# A helical minibinder against a Pseudomonas response regulator

Target, a Pseudomonas two-component response regulator (possibly a single domain of it): MIASWESVGRIDGNVVIVEDDPTLLRITQYIVEELGAKTVTFETADQALEYLVQSSLHCCIVIADYGVPGQINGMDLVRIVREKWPSVKTLLMSGYPLLPETVPYPTVYLPKPWTVDQLLFSISRLLRPGTPDQKL

Starting binder, 71 residues: QSKAEKILRRFLNSDDDDFEEIVELLEENGIDFQDFFRAFLRMGNPSDAQLKKFFRLLRFVHEREERRRSQ

A model of the two together, with the target as the first chain:
């Protein structure tokens, strides 16, 4: 239930974070960077997709908020990532209630608001062999 | 303004880094830390210093809880 910073595992590559709330974006960035990862941040899924088209080889995880502005939302982004770059792990956050079956497999779903424990646990699940399909 | 918001403003605007005192104050007022975190997110436009201070509190709370459960 409680993940320690040390138990999360190795993050080998960039973590893309998509969140339009600048406070939550920076807090999420701080948490992920404390794990030793490099981050690339975007306020829209459109911008994140543009980055991934050019640079997906350097990305290991996409953390996306569902409700970001633009032509595509965070769910759309996660679906595209799962199809085009299946080695890139995906974590979908949402402040809106989502049915678990609507979340693309294999993606970890994290309802907002989350705690540090919940975020760290979600990331550790992404890094384990075998794809998590449960909410935290 | 809720009690959580009043405590948050006091915390973010003080030079005091005694995070145990903040946790104790939240407990005394029956405020769950998750509600305190929600109050911070709703506040909007924190300064870089306020962001870093709140992140340090988040880390403190997580490590405190980790120690209690890890024995």
């Amino acid at each position: 239930m409680i993940a320690s910073w040390e138990s999360v595992g190795r993050i080998d590559g960039n973590v893309v974070i998509v969140e339009d709330d600048p406070t939550l974006l920076r807090i999420t960035q701080y948490i992920v960077e404390e794990l030793g990862a490099k981050t690339v941040t975007f306020e829209t899924a459109d911008q994140a997709l543009e980055y991934l088209v050019q640079s997906s080889l350097h990305c290991c995880i996409v953390i996306a908020d569902y409700g970001v502005p633009g032509q595509i939302n965070g769910m759309d982004l996660v679906r595209i990532v799962r199809e085009k770059w299946p080695s890139v792990k995906t974590l979908l956050m949402s402040g809106y209630p989502l049915l678990p079956e609507t979340v693309p497999y294999p993606t970890v779903y994290l309802p907002k608001p989350w705690t540090v424990d919940q975020l760290l646990f979600s990331i550790s699940r992404l890094l384990r062999p075998g794809t998590p399909d449960q909410k935290l | 303004q809720s009690k959580a918001e009043k405590i948050l403003r006091r915390f973010l605007n003080s030079d005091d880094d005694d995070f145990e005192e903040i946790v104790e104050l939240l407990e005394e007022n029956g405020i769950d830390f998750q509600d305190f975190f929600r109050a911070f997110l709703r506040m909007g436009n924190p300064s870089d210093a306020q962001l870093k201070k709140f992140f340090r509190l988040l880390r403190f709370v997580h490590e405190r809880e980790e120690r209690r459960r890890s024995q």

The binder's third and fourth helices lie across a site running from target Thr23, Leu24 and Arg26, past Ile27, Tyr30, Ile31 and Glu34, to Ile2, Ser4 and Trp5 near the N-terminus. Target Pro113 through Leu120 form the other flank. Every structure and outcome here is a computed prediction, not a measurement. Each step mutates the running best, initially the starting binder, and is compared with it.

## Along the third and fourth helices

Step 1 changes binder Pro46, in the loop between these helices, to Asp, and Phe55 in the fourth helix to Ala. The proline touches target Thr23, and the phenyl ring covers target Tyr30, Ile31 and Glu34. The pair ranks about the same and is not kept. Asp46 has no lasting partner and Ala55 reaches only Tyr30, but new contacts, including a hydrogen bond from binder Asp48 to Tyr30, may compensate.

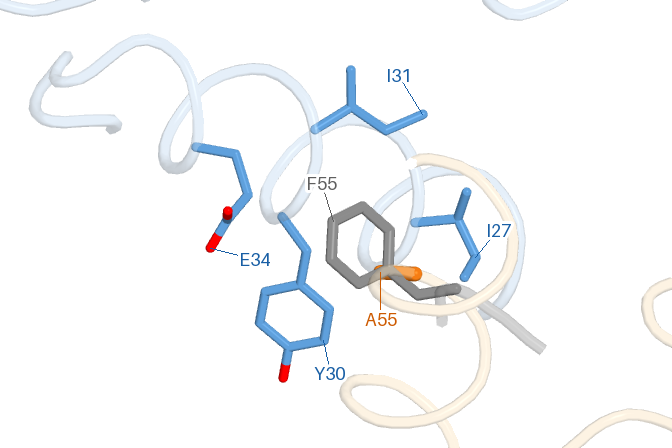
Phe55 to Ala beside target Tyr30, Ile31 and Glu34, with the old side chain gray, the new one orange and target residues blue. In every panel, a dashed line is a polar contact in that particular model; only those that persist from model to model count as bonds in the text.

Step 2 changes Leu41 to Met in the third helix, where the leucine rests against target Thr23 and Leu24. The design ranks worse, and its placement on the target becomes uncertain. A branched side chain may fit here better than a longer, more flexible one.

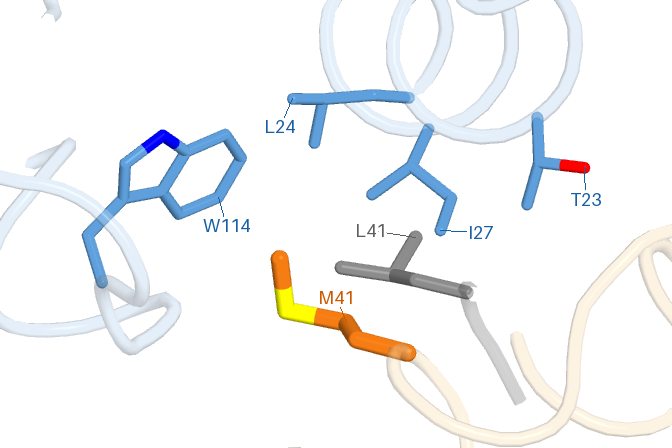
Leu41 to Met, near target Thr23, Leu24, Ile27 and Trp114.

In step 3, fourth-helix His62 becomes Asn. The histidine donates or accepts a hydrogen bond at the backbone of target Ala3 and lies among target Trp5, Val116, Asp117 and Leu120. This variant ranks lower, with no reliable model of the complex. Asparagine can form hydrogen bonds, but probably cannot replace the ring's surface.

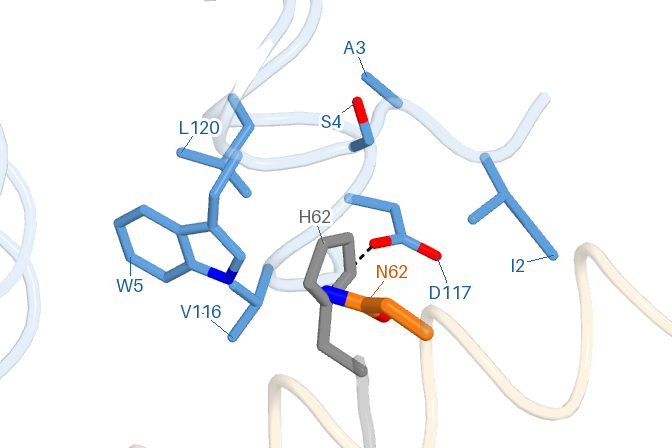
His62 to Asn among target Ala3, Trp5, Val116 and Asp117.

Step 4 takes Glu66, a turn further along, to Val. The glutamate touches target Ile2, hydrogen-bonds to target Ser4 and lies near the like charge of target Glu6. The design ranks higher, and Val66 enters the running best. Valine sits against Ile2, which binder His62 now also reaches. Relief of repulsion and a nonpolar neighbor for Ile2 seem to outweigh the lost hydrogen bond.

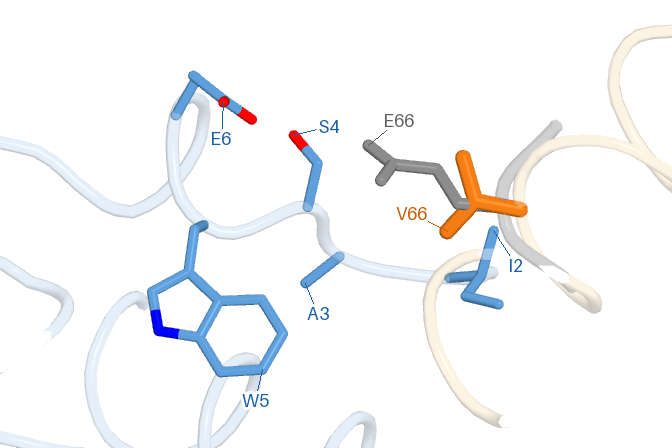
Glu66 to Val beside target Ile2, Ser4 and Glu6.

## The flank around target Trp114 and Val116

Step 5 replaces third-helix Gln34 with Lys. The glutamine hydrogen-bonds to the backbone of target Trp114 and touches target Thr115. The result ranks far worse and has no dependable binding geometry. A long, charged side chain is probably a poor substitute for a neutral amide against this loop.

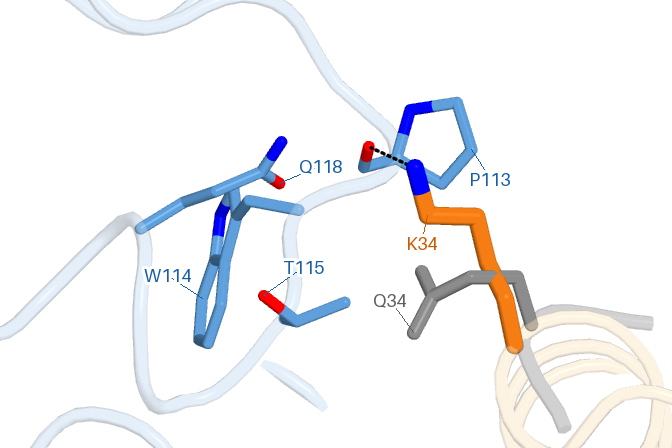
Gln34 to Lys by target Pro113, Trp114 and Thr115.

Step 6 changes His62 to Val, exchanging the ring that bonds to the target Ala3 backbone and spans target Ile2, Trp5, Val116, Asp117 and Leu120. It ranks far lower, and the complex cannot be modelled with confidence. Valine has neither the ring's reach nor its polar atoms, which may explain a steeper fall than with asparagine.

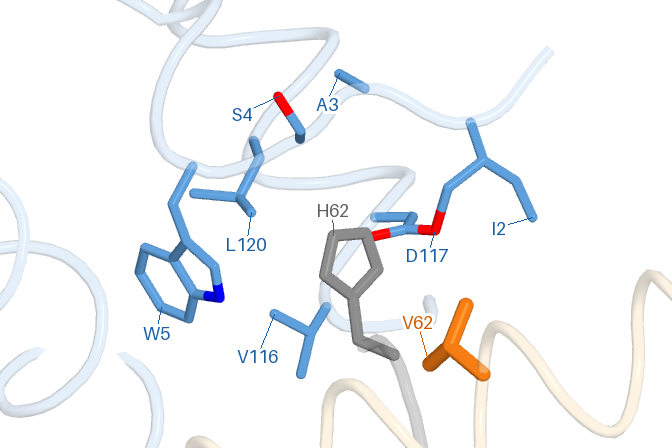
His62 to Val among target Ile2, Ala3, Trp5 and Asp117.

Step 7 combines Leu58 to Glu with Val66 to Leu, both in the fourth helix. Leu58 touches target Ile27 and Val116, and Val66 touches target Ile2. The ranking is essentially unchanged, so neither is kept. Glu58 hydrogen-bonds to target Trp5 and still meets Val116, but approaches the negative charge of target Asp117, while Leu66 only grazes Ile2 and Ser4. Gains and losses may cancel.

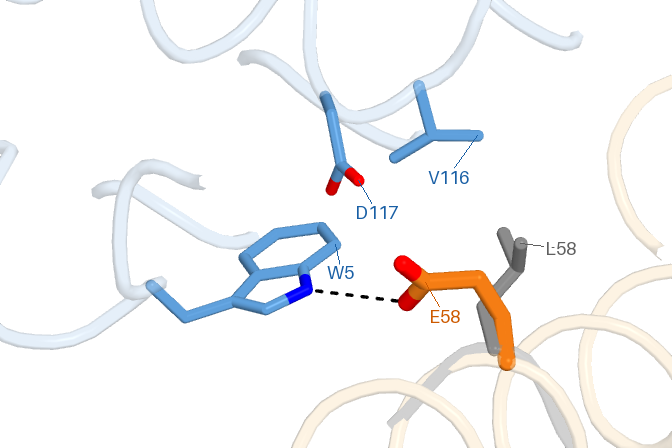
Leu58 to Glu near target Trp5, Val116 and Asp117, with the old binder laid onto the new pose.

In step 8, Gln34 to Asn shortens the side chain that reaches target Thr115 and the Trp114 backbone. The design ranks worse. Asn34 loses the hydrogen bond and scarcely meets Thr115, and binder His62 loses target Leu120. The amide apparently needs glutamine's length.

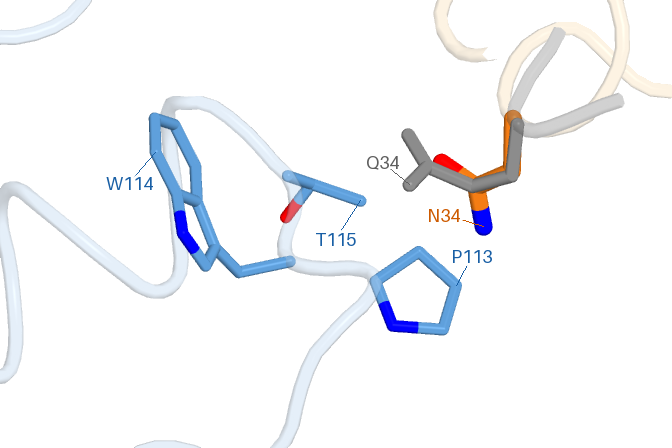
Gln34 to Asn beside target Pro113, Trp114 and Thr115.

## The target helix from Thr23 to Glu34

Step 9 changes Leu51, which lies against target Arg26 and Ile27 early in the fourth helix, to Phe. This ranks far worse, leaving the binder without a trustworthy placement. The rigid ring may be too bulky for the space between the helices.

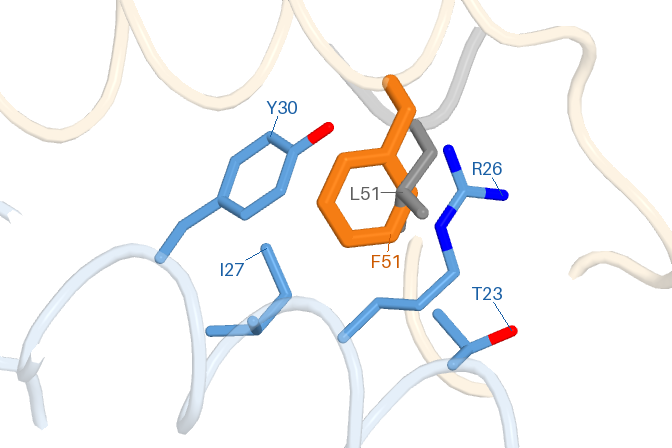
Leu51 to Phe facing target Thr23, Arg26, Ile27 and Tyr30.

Step 10 turns Phe55 into Tyr, adding a hydroxyl to the ring over target Tyr30, Ile31 and Glu34. The design ranks far higher and becomes the running best. Tyr55 keeps those neighbors, adds target Ile27 and hydrogen-bonds to Glu34, though a few contacts elsewhere disappear. A large ring with a polar tip plausibly suits a nonpolar patch edged by a carboxylate.

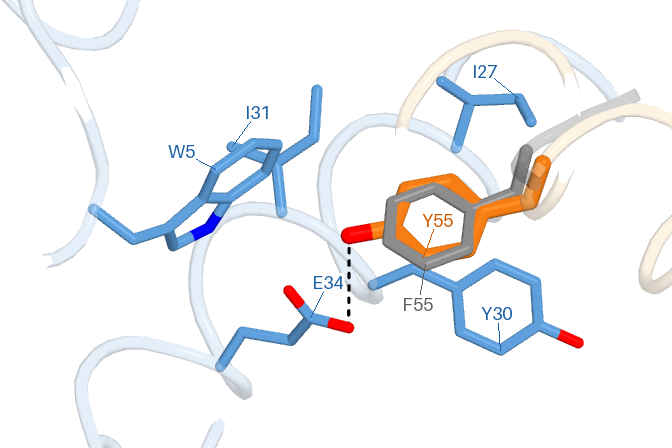
Phe55 to Tyr against target Ile27, Tyr30, Ile31 and Glu34.

Step 11 pairs Asp15 to Glu, at a loop position with no regular target partner, with Phe40 to Leu, where the third-helix ring touches target Thr23. The design ranks level with the running best, and both mutations are dropped. Glu15 also stays out of contact, while Leu40 meets Thr23 and Ile27. Other contacts shift both ways, including loss of the salt bridge from binder Asp48 to target Arg26. Position 40 seems not to require an aromatic ring.

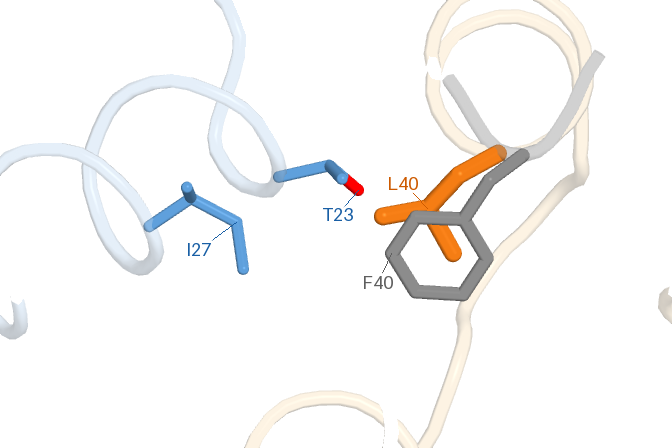
Phe40 to Leu next to target Thr23 and Ile27.

## The two ends of the interface

Step 12 changes Val66, now against target Ile2 and Ser4, to Asp. The variant ranks far lower. Asp66 only brushes Ser4, and binder His62 and Glu65 also lose Ile2. As with the original glutamate, a carboxylate appears ill suited to this spot near a nonpolar side chain and the acidic target Glu6.

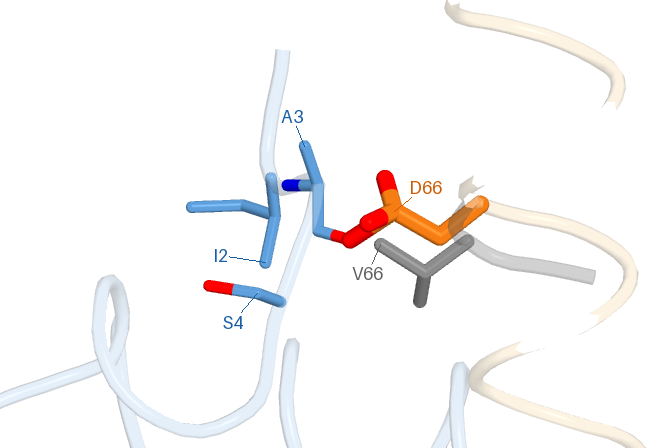
Val66 to Asp near target Ile2, Ala3 and Ser4.

At the opposite end, step 13 replaces Phe40, the neighbor of target Thr23, with Gly. It ranks far worse. Glycine hardly reaches Thr23, binder Gln34 loses its backbone hydrogen bond, and binder Leu51 shifts away from target Ile27 and Tyr30. Since leucine is tolerated, the likely causes are lost nonpolar bulk and glycine's tendency to destabilize helices.

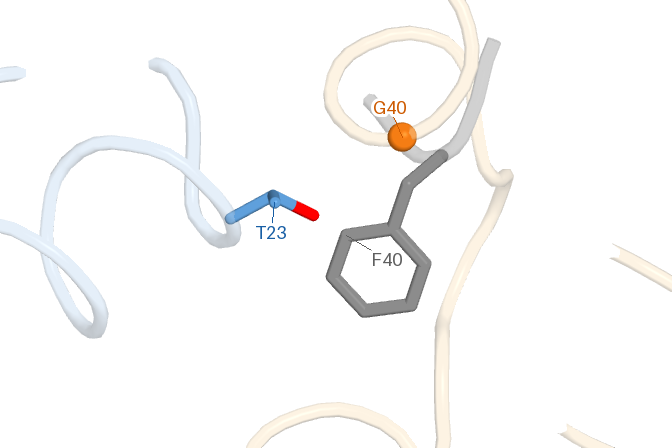
Phe40 to Gly beside target Thr23.

## Across the middle of the site

Step 14 makes Gln34 to Glu and Tyr55 to Lys together. Binder Gln34 bonds to the target Trp114 backbone, while Tyr55 covers target Ile27, Tyr30 and Ile31 and bonds to target Glu34. The pair ranks far worse, with no credible pose to inspect. Glutamate cannot donate a hydrogen bond as glutamine does, and lysine lacks a ring, so either or both could be responsible.

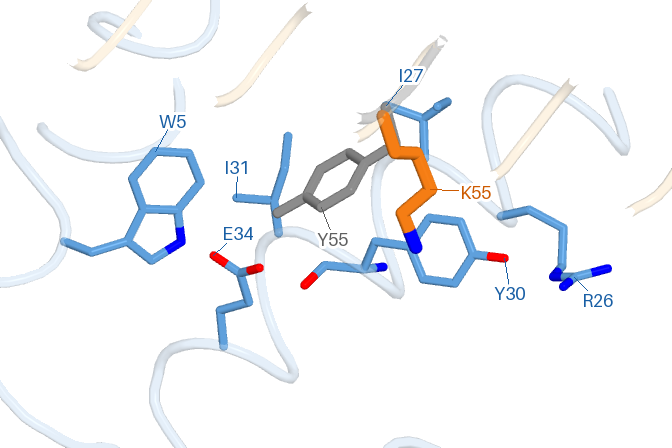
Tyr55 to Lys near target Tyr30, Ile31 and Glu34, with the variant laid onto the earlier design's pose.

Step 15 combines Arg38 to Gln with Leu51 to Ile. The third-helix arginine just skims target Pro113, and the leucine contacts target Arg26, Ile27 and Tyr30. The design ranks better, and both mutations join the running best. Gln38 remains marginal at Pro113. Ile51 meets target Thr23, Arg26 and Ile27, and binder Lys52 regains Tyr30. Isoleucine's branching may fit more neatly, but neither mutation is tested alone.

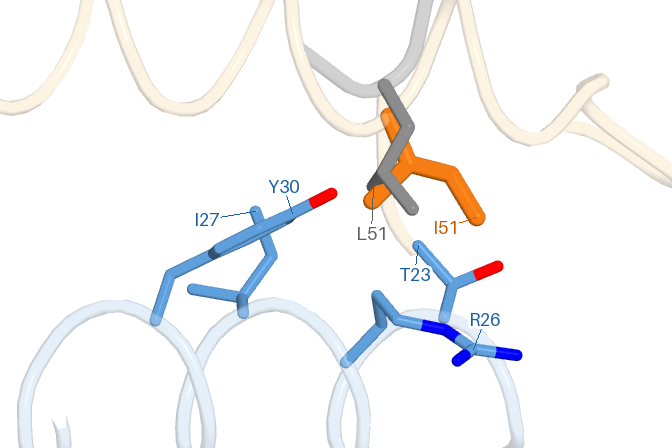
Leu51 to Ile facing target Thr23, Arg26, Ile27 and Tyr30.

Step 16 changes Tyr55 to Trp. In the running best, the tyrosine touches target Trp5, Tyr30 and Ile31 and hydrogen-bonds to target Glu34. The two designs rank about equally, and tyrosine stays. Trp55 keeps the same neighbors without the hydrogen bond, suggesting that a larger ring can make up for it.

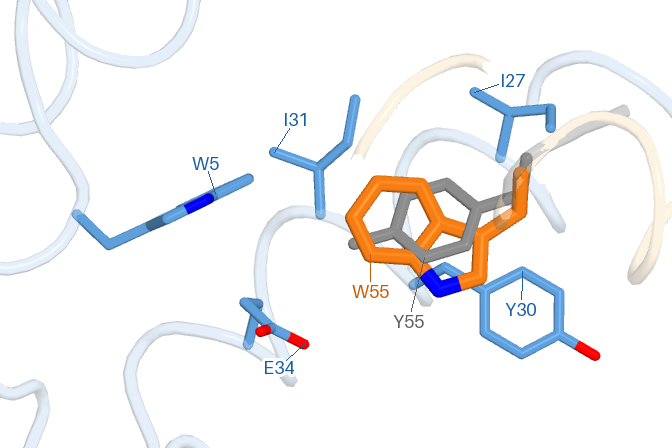
Tyr55 to Trp among target Trp5, Tyr30, Ile31 and Glu34.

Step 17 changes the same Tyr55, spanning target Trp5 to Glu34, to His. This one ranks lower. His55 retains Tyr30, Ile31 and the hydrogen bond to Glu34 but no longer reaches Trp5. The bond alone is evidently not enough, and ring size probably matters too.

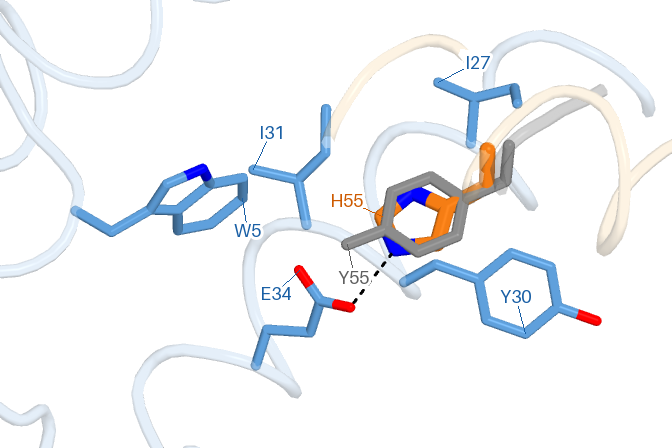
Tyr55 to His among target Trp5, Tyr30, Ile31 and Glu34.

## The N-terminal patch and the fourth helix

Step 18 joins Gln34 to His with His62 to Gln. Binder Gln34 now touches only target Thr115, while His62 bonds to the target Ala3 backbone amid target Ile2, Trp5, Val116 and Asp117. The combination ranks far lower. His34 spreads over target Pro113, Trp114 and Thr115. Gln62 hydrogen-bonds to Ala3 and Asp117 but gives up the ring's nonpolar contacts. That loss fits the other results at position 62, although His34 may share the blame.

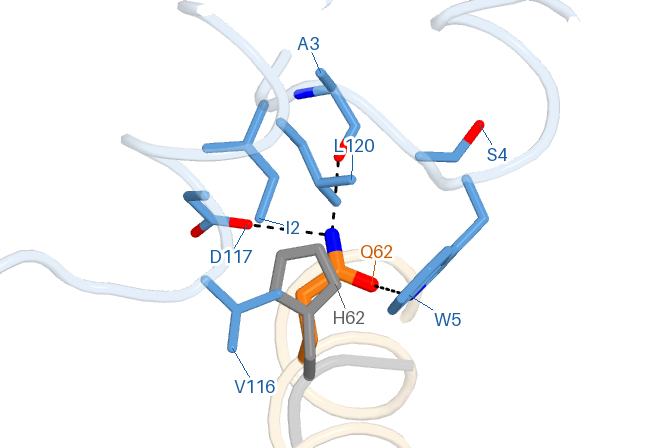
His62 to Gln among target Ile2, Ala3, Trp5, Val116 and Asp117.

Step 19 changes Arg56, a fourth-helix residue with no persistent target contact, to Phe. The ranking holds roughly steady, and the mutation is not kept. Phe56 also finds no partner, so its nonpolar surface likely adds nothing to the interface.

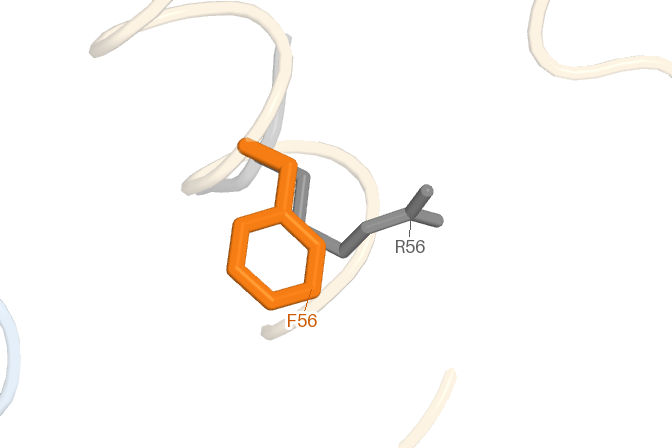
Arg56 to Phe, with no target residue close enough to be drawn.

## What the target asks of a binder

The overall best design comes from step 15 and carries Arg38 to Gln, Leu51 to Ile, Phe55 to Tyr and Glu66 to Val. It ranks far higher than the start, and its interface is predicted with confidence.

Final binder: QSKAEKILRRFLNSDDDDFEEIVELLEENGIDFQDFFQAFLRMGNPSDAQIKKFYRLLRFVHEREVRRRSQ

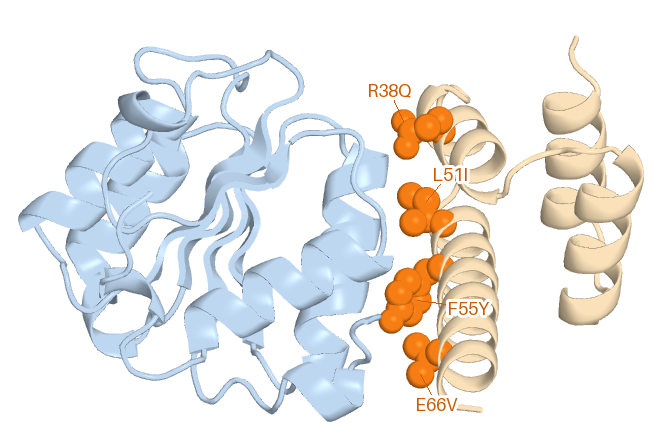
The final complex, with the target pale blue, the binder pale orange and side chains that differ from the start as orange spheres.

The predictions favor a largely nonpolar face with a few well-placed polar groups. Binder position 55 does best with a large aromatic residue, Tyr or Trp, over target Trp5, Tyr30, Ile31 and Glu34. Position 62 favors His, whose ring fills the space by target Trp5 and Val116 while bonding to the Ala3 backbone. Position 34 favors Gln at the target loop around Thr115, although its hydrogen bond comes and goes between models.

Around target Thr23 and Ile27, the models prefer Phe or Leu at binder position 40, Leu at 41 and a branched aliphatic residue at 51, with Ile in the best design. Beside target Ile2, position 66 favors a nonpolar residue such as Val. They disfavor an acid at 66, Gly at 40, Met at 41, Phe at 51, His at 55, Lys or Asn at 34, and loss of the ring at 62. Positions 15 and 56, away from the interface, show no predicted benefit from the changes tried.